# Editing a minibinder against an Alteromonas thioredoxin domain-containing protein

The target is a thioredoxin domain-containing protein from unclassified Alteromonas.

Target sequence: MFNLKSVALIFLLIAGAYPFSTYAEAEFRAPNFTVSTINGDQFELKDKWLEKPTLLYFWATWCPYCKKATPSLVTIHSEFYDAINVIGVNVGIEDEEADIVRYMSKYDIAFPIVFDQSYEISNAYQVIGTPVIAIVSTEGELLYRGHTLPVGFIDYLRSIKEGD

Starting binder sequence: GYDGLTVNYFLEEDEDDPDRERIVFVFEADGDVAARAFRVERDDPESVRRAIERMEAFREEIAGDPALAAAFDRVLEEVKRLLQ

Predicted complex (target, then binder):
């Protein structure tokens, strides 16, 4: 006749928890930053996500996929302003301020633009190629990170606007 | 390997200075897309050397994806021939 309590006691001693779930949770936290936009306005990212969910758009003027995506980001900013913030982050790779200003004019960009000249913001979001879209919850959680908008994202935004 | 993995490049001239160009690498795989660029002045041997060094440093950033790295290596060899 074996003793199940002895097995359970050994199992409790072995099952000591390591805080590896802490590392996984840290990976889902959006890196914060405080910067000036290219127009000289200063903000902290945390203040933006506390107000509304926030979309970070990492881009470059020479990126053909960014040129295709930018009109959608302009539409999201202009039509869904009450639902989501849009912040553009130029990754500071092979771009200069004049290139950025010219691109903003060409695409009628009205959302804030950060020029990440040091690459520190882009590196914190693990951007190695553009575009990257990151979506941050009002709790500061990184809900999405990908090279394109989530599938059906604009349709989702329209559905919640029409449901008003 | 990836189905439909492609790596290509093109040259983009600077609107303010035609002697300054960007070599733009474009990557596509399984509906995913990305780009990375390197500025170069092709008539300046030191600029060419620095551009190739930066392309090789980027190659190390993608080394964790062997199929992508191999595809990039083939295109990088084409770019090196263009620049030399």
């Amino acid at each position: 006749m074996f003793n199940l309590k002895s097995v359970a006691l050994i199992f409790l001693l072995i099952a000591g928890a390591y805080p590896f779930s802490t590392y996984a949770e840290a990976e889902f936290r959006a890196p914060n930053f405080t910067v000036s936009t290219i127009n000289g306005d200063q903000f902290e990212l945390k203040d933006k996500w506390l107000e509304k969910p926030t979309l970070l758009y990492f881009w470059a003027t020479w990126c053909p996929y960014c040129k295709k995506a930018t009109p959608s980001l302009v539409t999201i900013h202009s039509e869904f302003y009450d639902a989501i913030n849009v912040i553009g982050v130029n990754v500071g790779i092979e771009d200069e301020e004049a290139d950025i200003v010219r691109y903003m004019s060409k695409y009628d960009i009205a959302f804030p633009i950060v020029f990440d000249q040091s690459y520190e913001i882009s590196n914190a979001y693990q951007v190695i190629g553009t575009p990257v879209i990151a979506i941050v919850s009002t709790e500061g959680e990184l809900l999405y990170r990908g090279h394109t908008l989530p599938v059906g994202f604009i349709d989702y935004l329209r559905s919640i606007k029409e449901g008003d | 390997g990836y189905d439909g993995l492609t790596v290509n490049y093109f040259l983009e001239e600077d609107e303010d200075d035609p002697d300054r160009e960007r070599i733009v690498f474009v990557f596509e795989a399984d509906g995913d897309v990305a780009a990375r660029a390197f500025r170069v002045e092709r008539d300046d041997p030191e600029s060419v050397r620095r551009a190739i060094e930066r392309m090789e440093a980027f190659r190390e950033e993608i080394a964790g994806d062997p199929a992508l790295a191999a595809a990039f290596d083939r295109v990088l060899e084409e770019v090196k021939r263009l620049l030399q």

All structures and binding effects described here are computed rather than measured.

## Glu15 to Asp, Asp32 to Gln, Val33 to Ala

The binder's loop residue Glu15 touches target Arg102, while its third-strand Asp32 and Val33 meet target His147 and Tyr65. What does editing all three do?

Result: Predicted binding is weaker, so the parent sequence stays. Gln32 hydrogen-bonds to target Thr148 and the His147 backbone, and Ala33 retains its contact. The shorter Asp15 has no lasting partner, which may contribute to the decline.

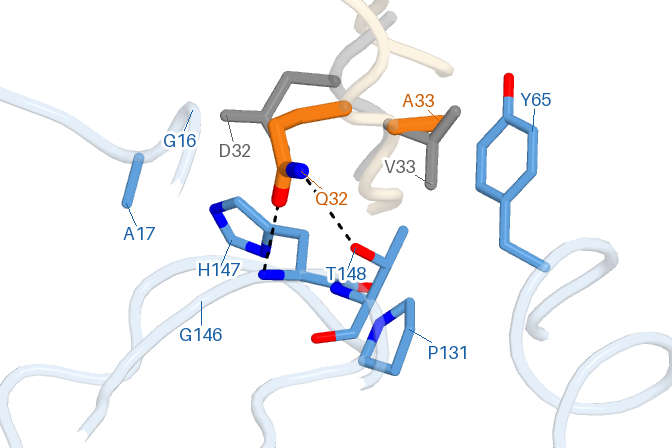
Asp32 to Gln and Val33 to Ala (old side chains gray, new orange), with target Tyr65, His147 and Thr148 in blue. Each close-up shows one of several predicted models, with close polar atoms joined by dashes; the text follows the consensus of the predictions, so the two can differ.

## Arg22 to Tyr, Asp32 to Gln, Ala34 to Phe

Second-strand Arg22 touches target Trp62, hydrogen-bonds to the Glu94 backbone and forms salt bridges with Asp95 and Asp99. Binder Asp32 and Ala34 meet target His147, with Ala34 also against target Gly129. How do two rings and an amide fare?

Result: The candidate scores above the parent sequence and replaces it. The binder shifts, Tyr22 keeps only target Trp62, and Gln32 hydrogen-bonds to the target's His147 backbone. Binder Phe34 and Ile62 reach target Ile128. Added nonpolar burial plausibly helps, though no edit is isolated.

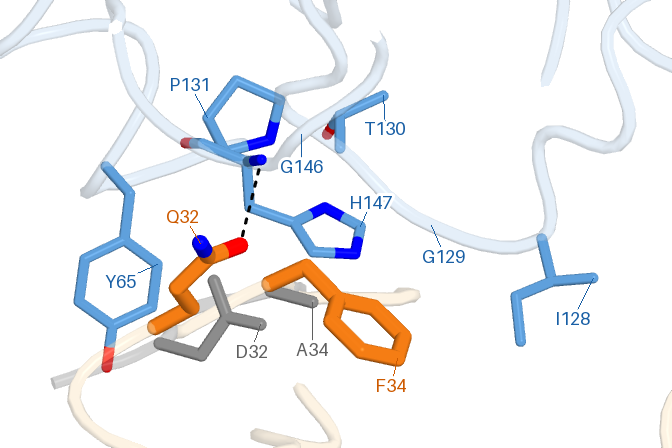
Ala34 to Phe and Asp32 to Gln, with target Ile128, Gly129 and His147.

## Glu12 to Asp, Ala37 to Lys, Glu61 to Lys

First-strand Glu12 pairs with target Lys67, third-strand Ala37 rests on target Trp62, and first-helix Glu61 grazes target Tyr119, Val127 and Ile128. What follows from a shorter acid and two lysines?

Result: The predicted effect is strongly negative, and the edits are dropped. Asp12 loses its salt bridge. Lys37 touches target Trp62 and Glu94, while binder Tyr22 leaves Trp62 and binder Asp16 and Arg20 lose salt bridges, possibly reflecting crowding.

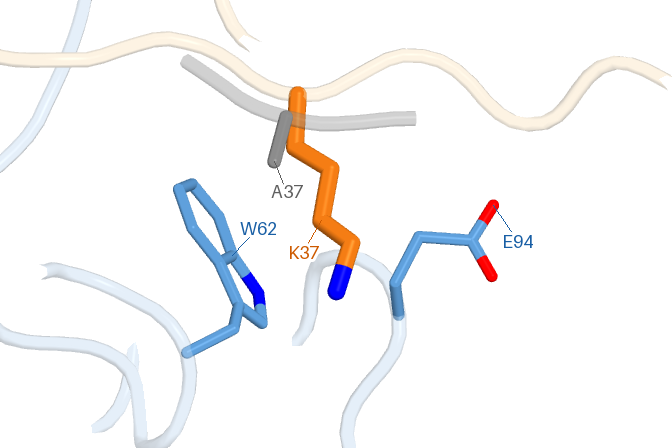
Ala37 to Lys, with target Trp62 and Glu94.

## Glu15 to Asp, Arg54 to Lys

Binder Glu15 now forms salt bridges with target Lys67 and Lys106, and first-helix Arg54 pairs with target Glu94. Do edits that preserve charge matter?

Result: Predicted binding is stronger, and this becomes the parent sequence. The same salt bridges persist, so the contacts do not explain the gain. Asp15 does have partners here, unlike in the first candidate.

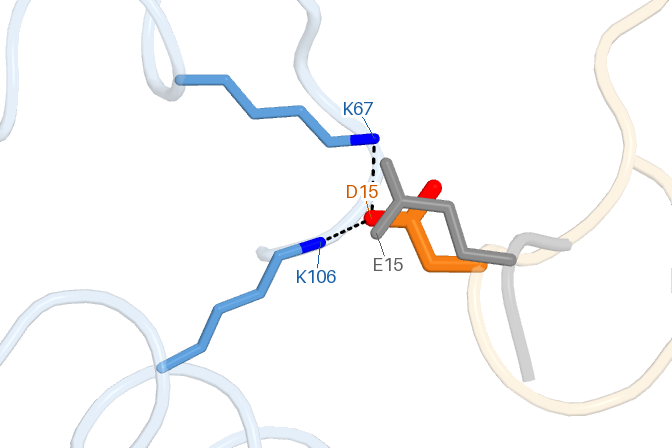
Glu15 to Asp, with target Lys67 and Lys106.

## Val33 to Ala, Phe58 to Tyr, Glu61 to Gln

Binder Val33 lies against target Tyr65. In the first helix, Phe58 contacts target Ile128, which Glu61 only brushes. How does this combination compare?

Result: It scores about level with the parent sequence, which stays. Ala33 keeps its contact, Tyr58 hydrogen-bonds to the target's Ile128 backbone, and Gln61 touches Ile128. Binder Arg36 loses its bond to that backbone and Asp15 its bridge to target Lys67, so gains and losses may cancel.

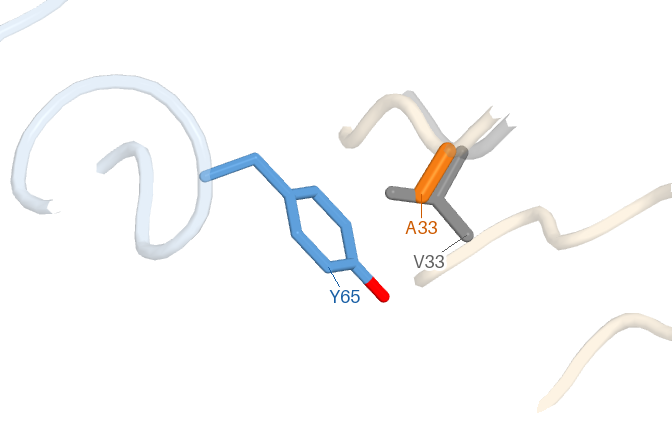
Val33 to Ala, with target Tyr65.

## Val33 to Ala, Phe58 to Tyr

What if the binder residues facing target Tyr65 and Ile128 receive the same edits while Glu61 remains?

Result: The pair is predicted to be tolerated, without gain, and is not kept. Tyr58 again bonds to the target's Ile128 backbone as binder Arg36 lets go. Omitting Gln61 makes little difference.

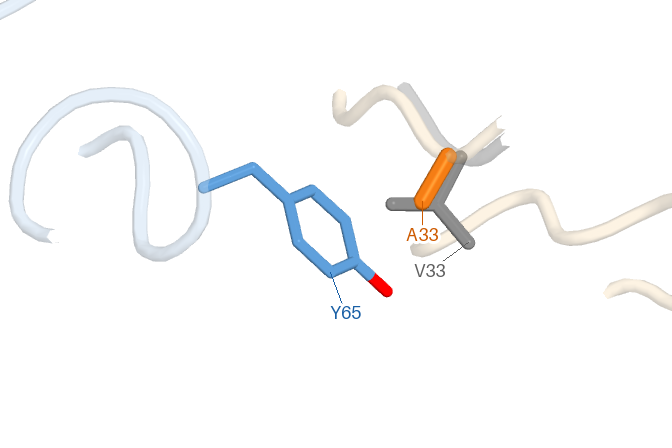
Val33 to Ala beside target Tyr65.

## Val26 to Phe, Phe58 to Tyr

Second-strand Val26 touches target Tyr65, and binder Phe58 touches target Ile128. What do an extra ring and a hydroxyl bring?

Result: Predicted binding is essentially unchanged, and the parent sequence stands. Phe26 finds no new partner, and Tyr58 replaces binder Arg36 in bonding to the target's Ile128 backbone, apparently an even exchange.

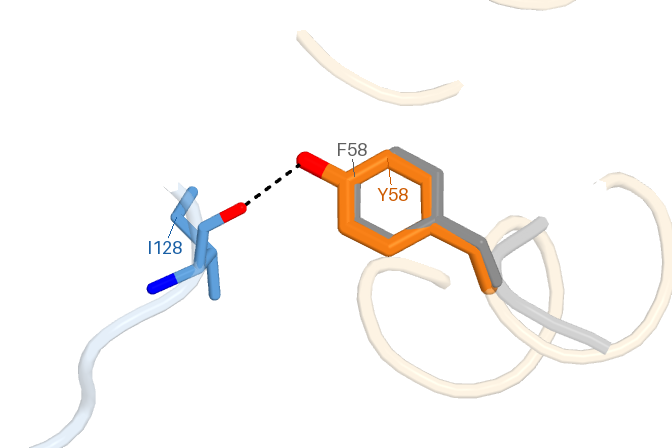
Phe58 to Tyr, with target Ile128.

## Asp16 to Phe, Val33 to Ala

The binder's loop residue Asp16 forms a salt bridge with target Arg102, and Val33 meets target Tyr65. What happens when the acid becomes aromatic and the valine shrinks?

Result: The predicted effect is neutral, and neither edit is kept. Both positions still touch their partners, and Phe16 lying against target Arg102 may offset the missing charge pair.

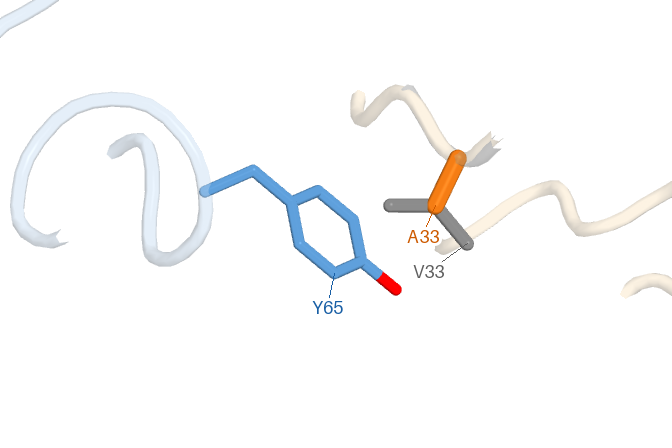
Val33 to Ala next to target Tyr65.

## Val33 to Ala, Glu61 to Gln

Binder Val33 contacts target Tyr65, while Glu61 skims target Tyr119, Val127 and Ile128. How do these edits fare with binder Phe58 intact?

Result: The calculation shows no clear preference, leaving the parent sequence in place. Ala33 holds its contact, and Gln61 hydrogen-bonds to target Tyr119. Binder Arg36 loses its bond to target Ile128, so that loss does not require Tyr58.

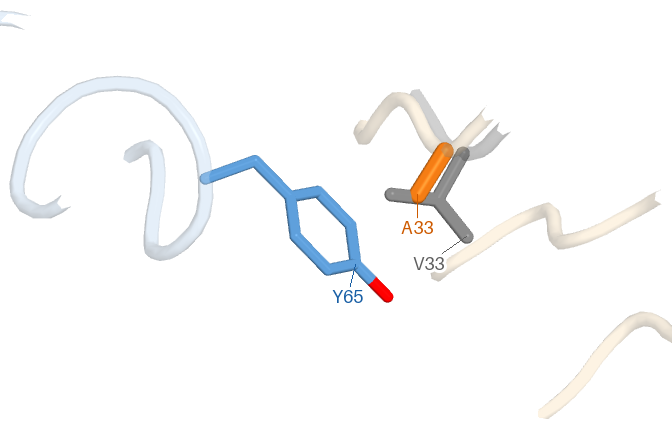
Val33 to Ala, shown with target Tyr65.

## Phe34 to Leu, Glu61 to Tyr, Leu68 to Phe

Binder Phe34 covers target Ile128, Gly129 and His147, whereas Glu61 and second-helix Leu68 hardly reach Ile128. What does moving aromatic bulk from strand to helices do?

Result: The candidate is disfavored by the calculation and set aside. Tyr61 and Phe68 touch target Ile128, and Tyr61 hydrogen-bonds to target Asn123. However, Leu34 misses Ile128, and binder Arg39 loses bonds to target Glu94 and Asp99. The helix contacts seem not to compensate.

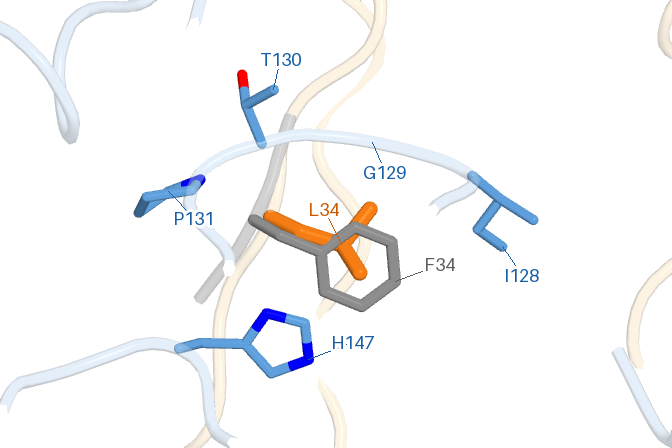
Phe34 to Leu, with target Ile128, Gly129 and His147.

## Ala35 to Gln, Lys54 to Arg

Third-strand Ala35 touches target Tyr65 and pairs backbone to backbone with target Thr130. Binder Lys54 bridges to target Glu94. How do longer side chains fare?

Result: The candidate scores below the parent sequence, which is retained. Those contacts survive and Gln35 hydrogen-bonds to the target's Tyr65 backbone, but binder Val26 loses Tyr65. Crowding, the return to arginine, or both could be responsible.

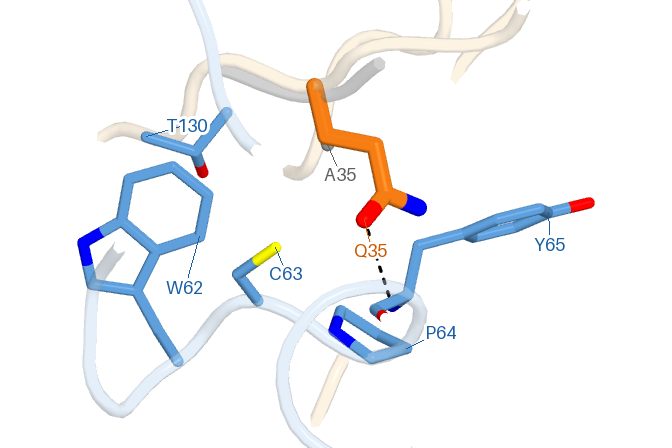
Ala35 to Gln, with target Tyr65 and Thr130.

## Asp3 to Pro, Asp16 to Phe, Ile23 to Val

In the binder, loop residue Asp3 and second-strand Ile23 lack persistent target contacts, while Asp16 pairs with target Arg102. What is the effect of editing them together?

Result: The edits are predicted to be severely damaging and are discarded. The binder cannot be placed reliably, so contacts offer no explanation. Since Phe16 is tolerated alongside Ala33, Pro3 or Val23 may be disturbing the binder's fold.

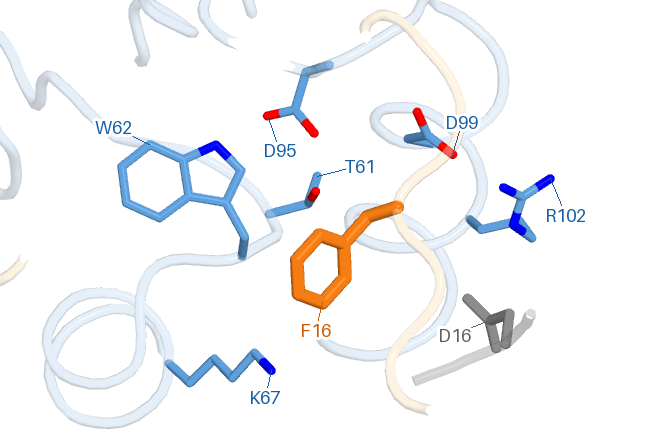
Asp16 to Phe, overlaid on the parent sequence's pose, with target Asp99 and Arg102.

## Phe34 to Met, Glu61 to Arg, Leu82 to Phe

Binder Phe34 spans target Ile128, Gly129 and His147. Binder Glu61 sits at the interface margin, and second-helix Leu82 has no regular target partner. How does this candidate compare?

Result: The predicted effect is negative, so nothing carries forward. Met34 keeps the same partners, Arg61 remains marginal and Phe82 stays unengaged, while binder Arg39 loses its bridges to target Glu96 and Asp99. That loss, or replacing a rigid ring with a flexible chain, may matter.

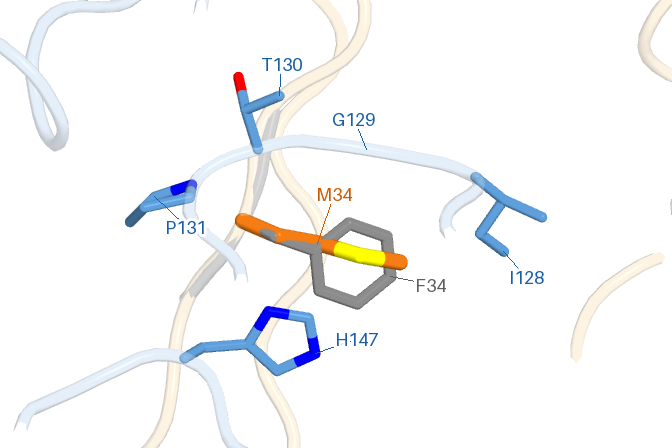
Phe34 to Met, with target Ile128, Gly129 and His147.

## Phe10 to Ile, Ala37 to Met, Arg39 to Lys

First-strand Phe10 rests on target Pro64, and binder Ala37 on target Trp62. Third-strand Arg39 hydrogen-bonds to target Glu94 and bridges to Glu96 and Asp99. What if shapes change but charges do not?

Result: Predicted binding is far weaker, and the parent sequence stays. Ile10 loses its contact, Met37 extends to target Glu94, and Lys39 keeps Glu94 but no salt bridges. Binder Glu12 and Arg20 lose theirs too. Lysine probably cannot match arginine's broad bonding group, though any of the edits could contribute.

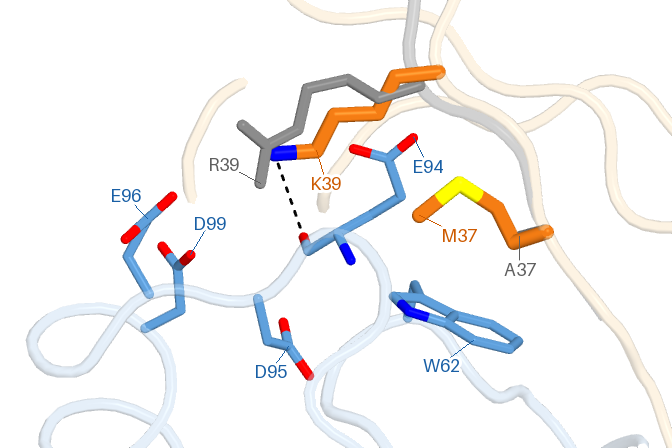
Arg39 to Lys and Ala37 to Met, with target Trp62, Glu94, Glu96 and Asp99.

## Gln32 to Leu, Phe34 to Tyr

Binder Gln32 hydrogen-bonds to the target's His147 backbone, and Phe34 lies over target Ile128, Gly129 and His147. What comes of removing an amide and adding a hydroxyl?

Result: The calculation strongly disfavors the pair, and it is not adopted. Leu32 disengages, Tyr34 additionally touches target Thr130, and binder Arg39 loses its bridge to target Asp99. Leucine's inability to form a side-chain hydrogen bond is a plausible cause, as is a poorly accommodated hydroxyl.

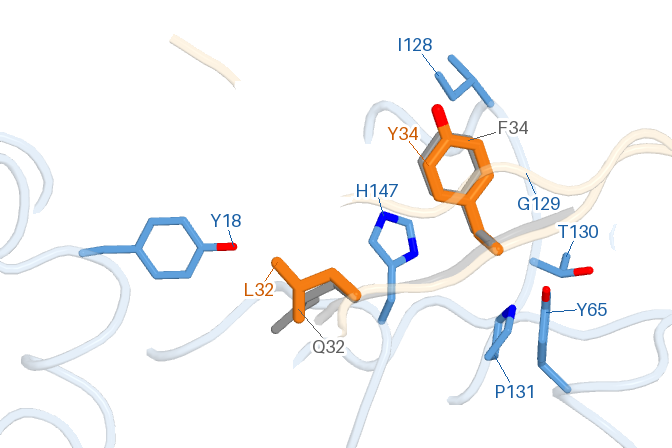
Phe34 to Tyr and Gln32 to Leu, with target Ile128, Thr130 and His147.

## What this target wants from a binder

The best design carries Glu15 to Asp, Arg22 to Tyr, Asp32 to Gln, Ala34 to Phe and Arg54 to Lys. It scores far above the start, with a confidently predicted interface.

Final binder sequence: GYDGLTVNYFLEEDDDDPDREYIVFVFEADGQVFARAFRVERDDPESVRRAIEKMEAFREEIAGDPALAAAFDRVLEEVKRLLQ

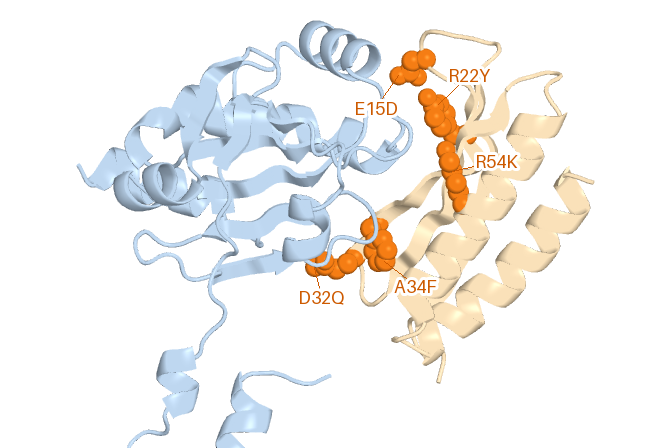
The final complex, with the target pale blue, the binder pale orange and the edited side chains as orange spheres.

The predictions favor an interface built on the binder's third strand: Gln32 bonding to target His147, Phe34 covering target Ile128 and Gly129, small Ala35 and Ala37 against target Tyr65 and Trp62, and Arg39 engaging target Glu94, Glu96 and Asp99. Binder Phe10, Tyr22, Phe58 and Ile62 add nonpolar contact. Binder acids at 12, 15 and 16 complement target Lys67, Lys106 and Arg102, while binder Arg20 and Lys54 meet target acids.

Binder Phe16, Phe26, Ala33, Tyr58 and Gln61 can be tolerated without predicted gain. Although the evidence comes from combined edits, the predictions argue against enlarging binder positions 35 or 37, replacing Gln32, Phe34 or Arg39, shortening Phe10 or Glu12, and assuming that residues outside the interface are free to change.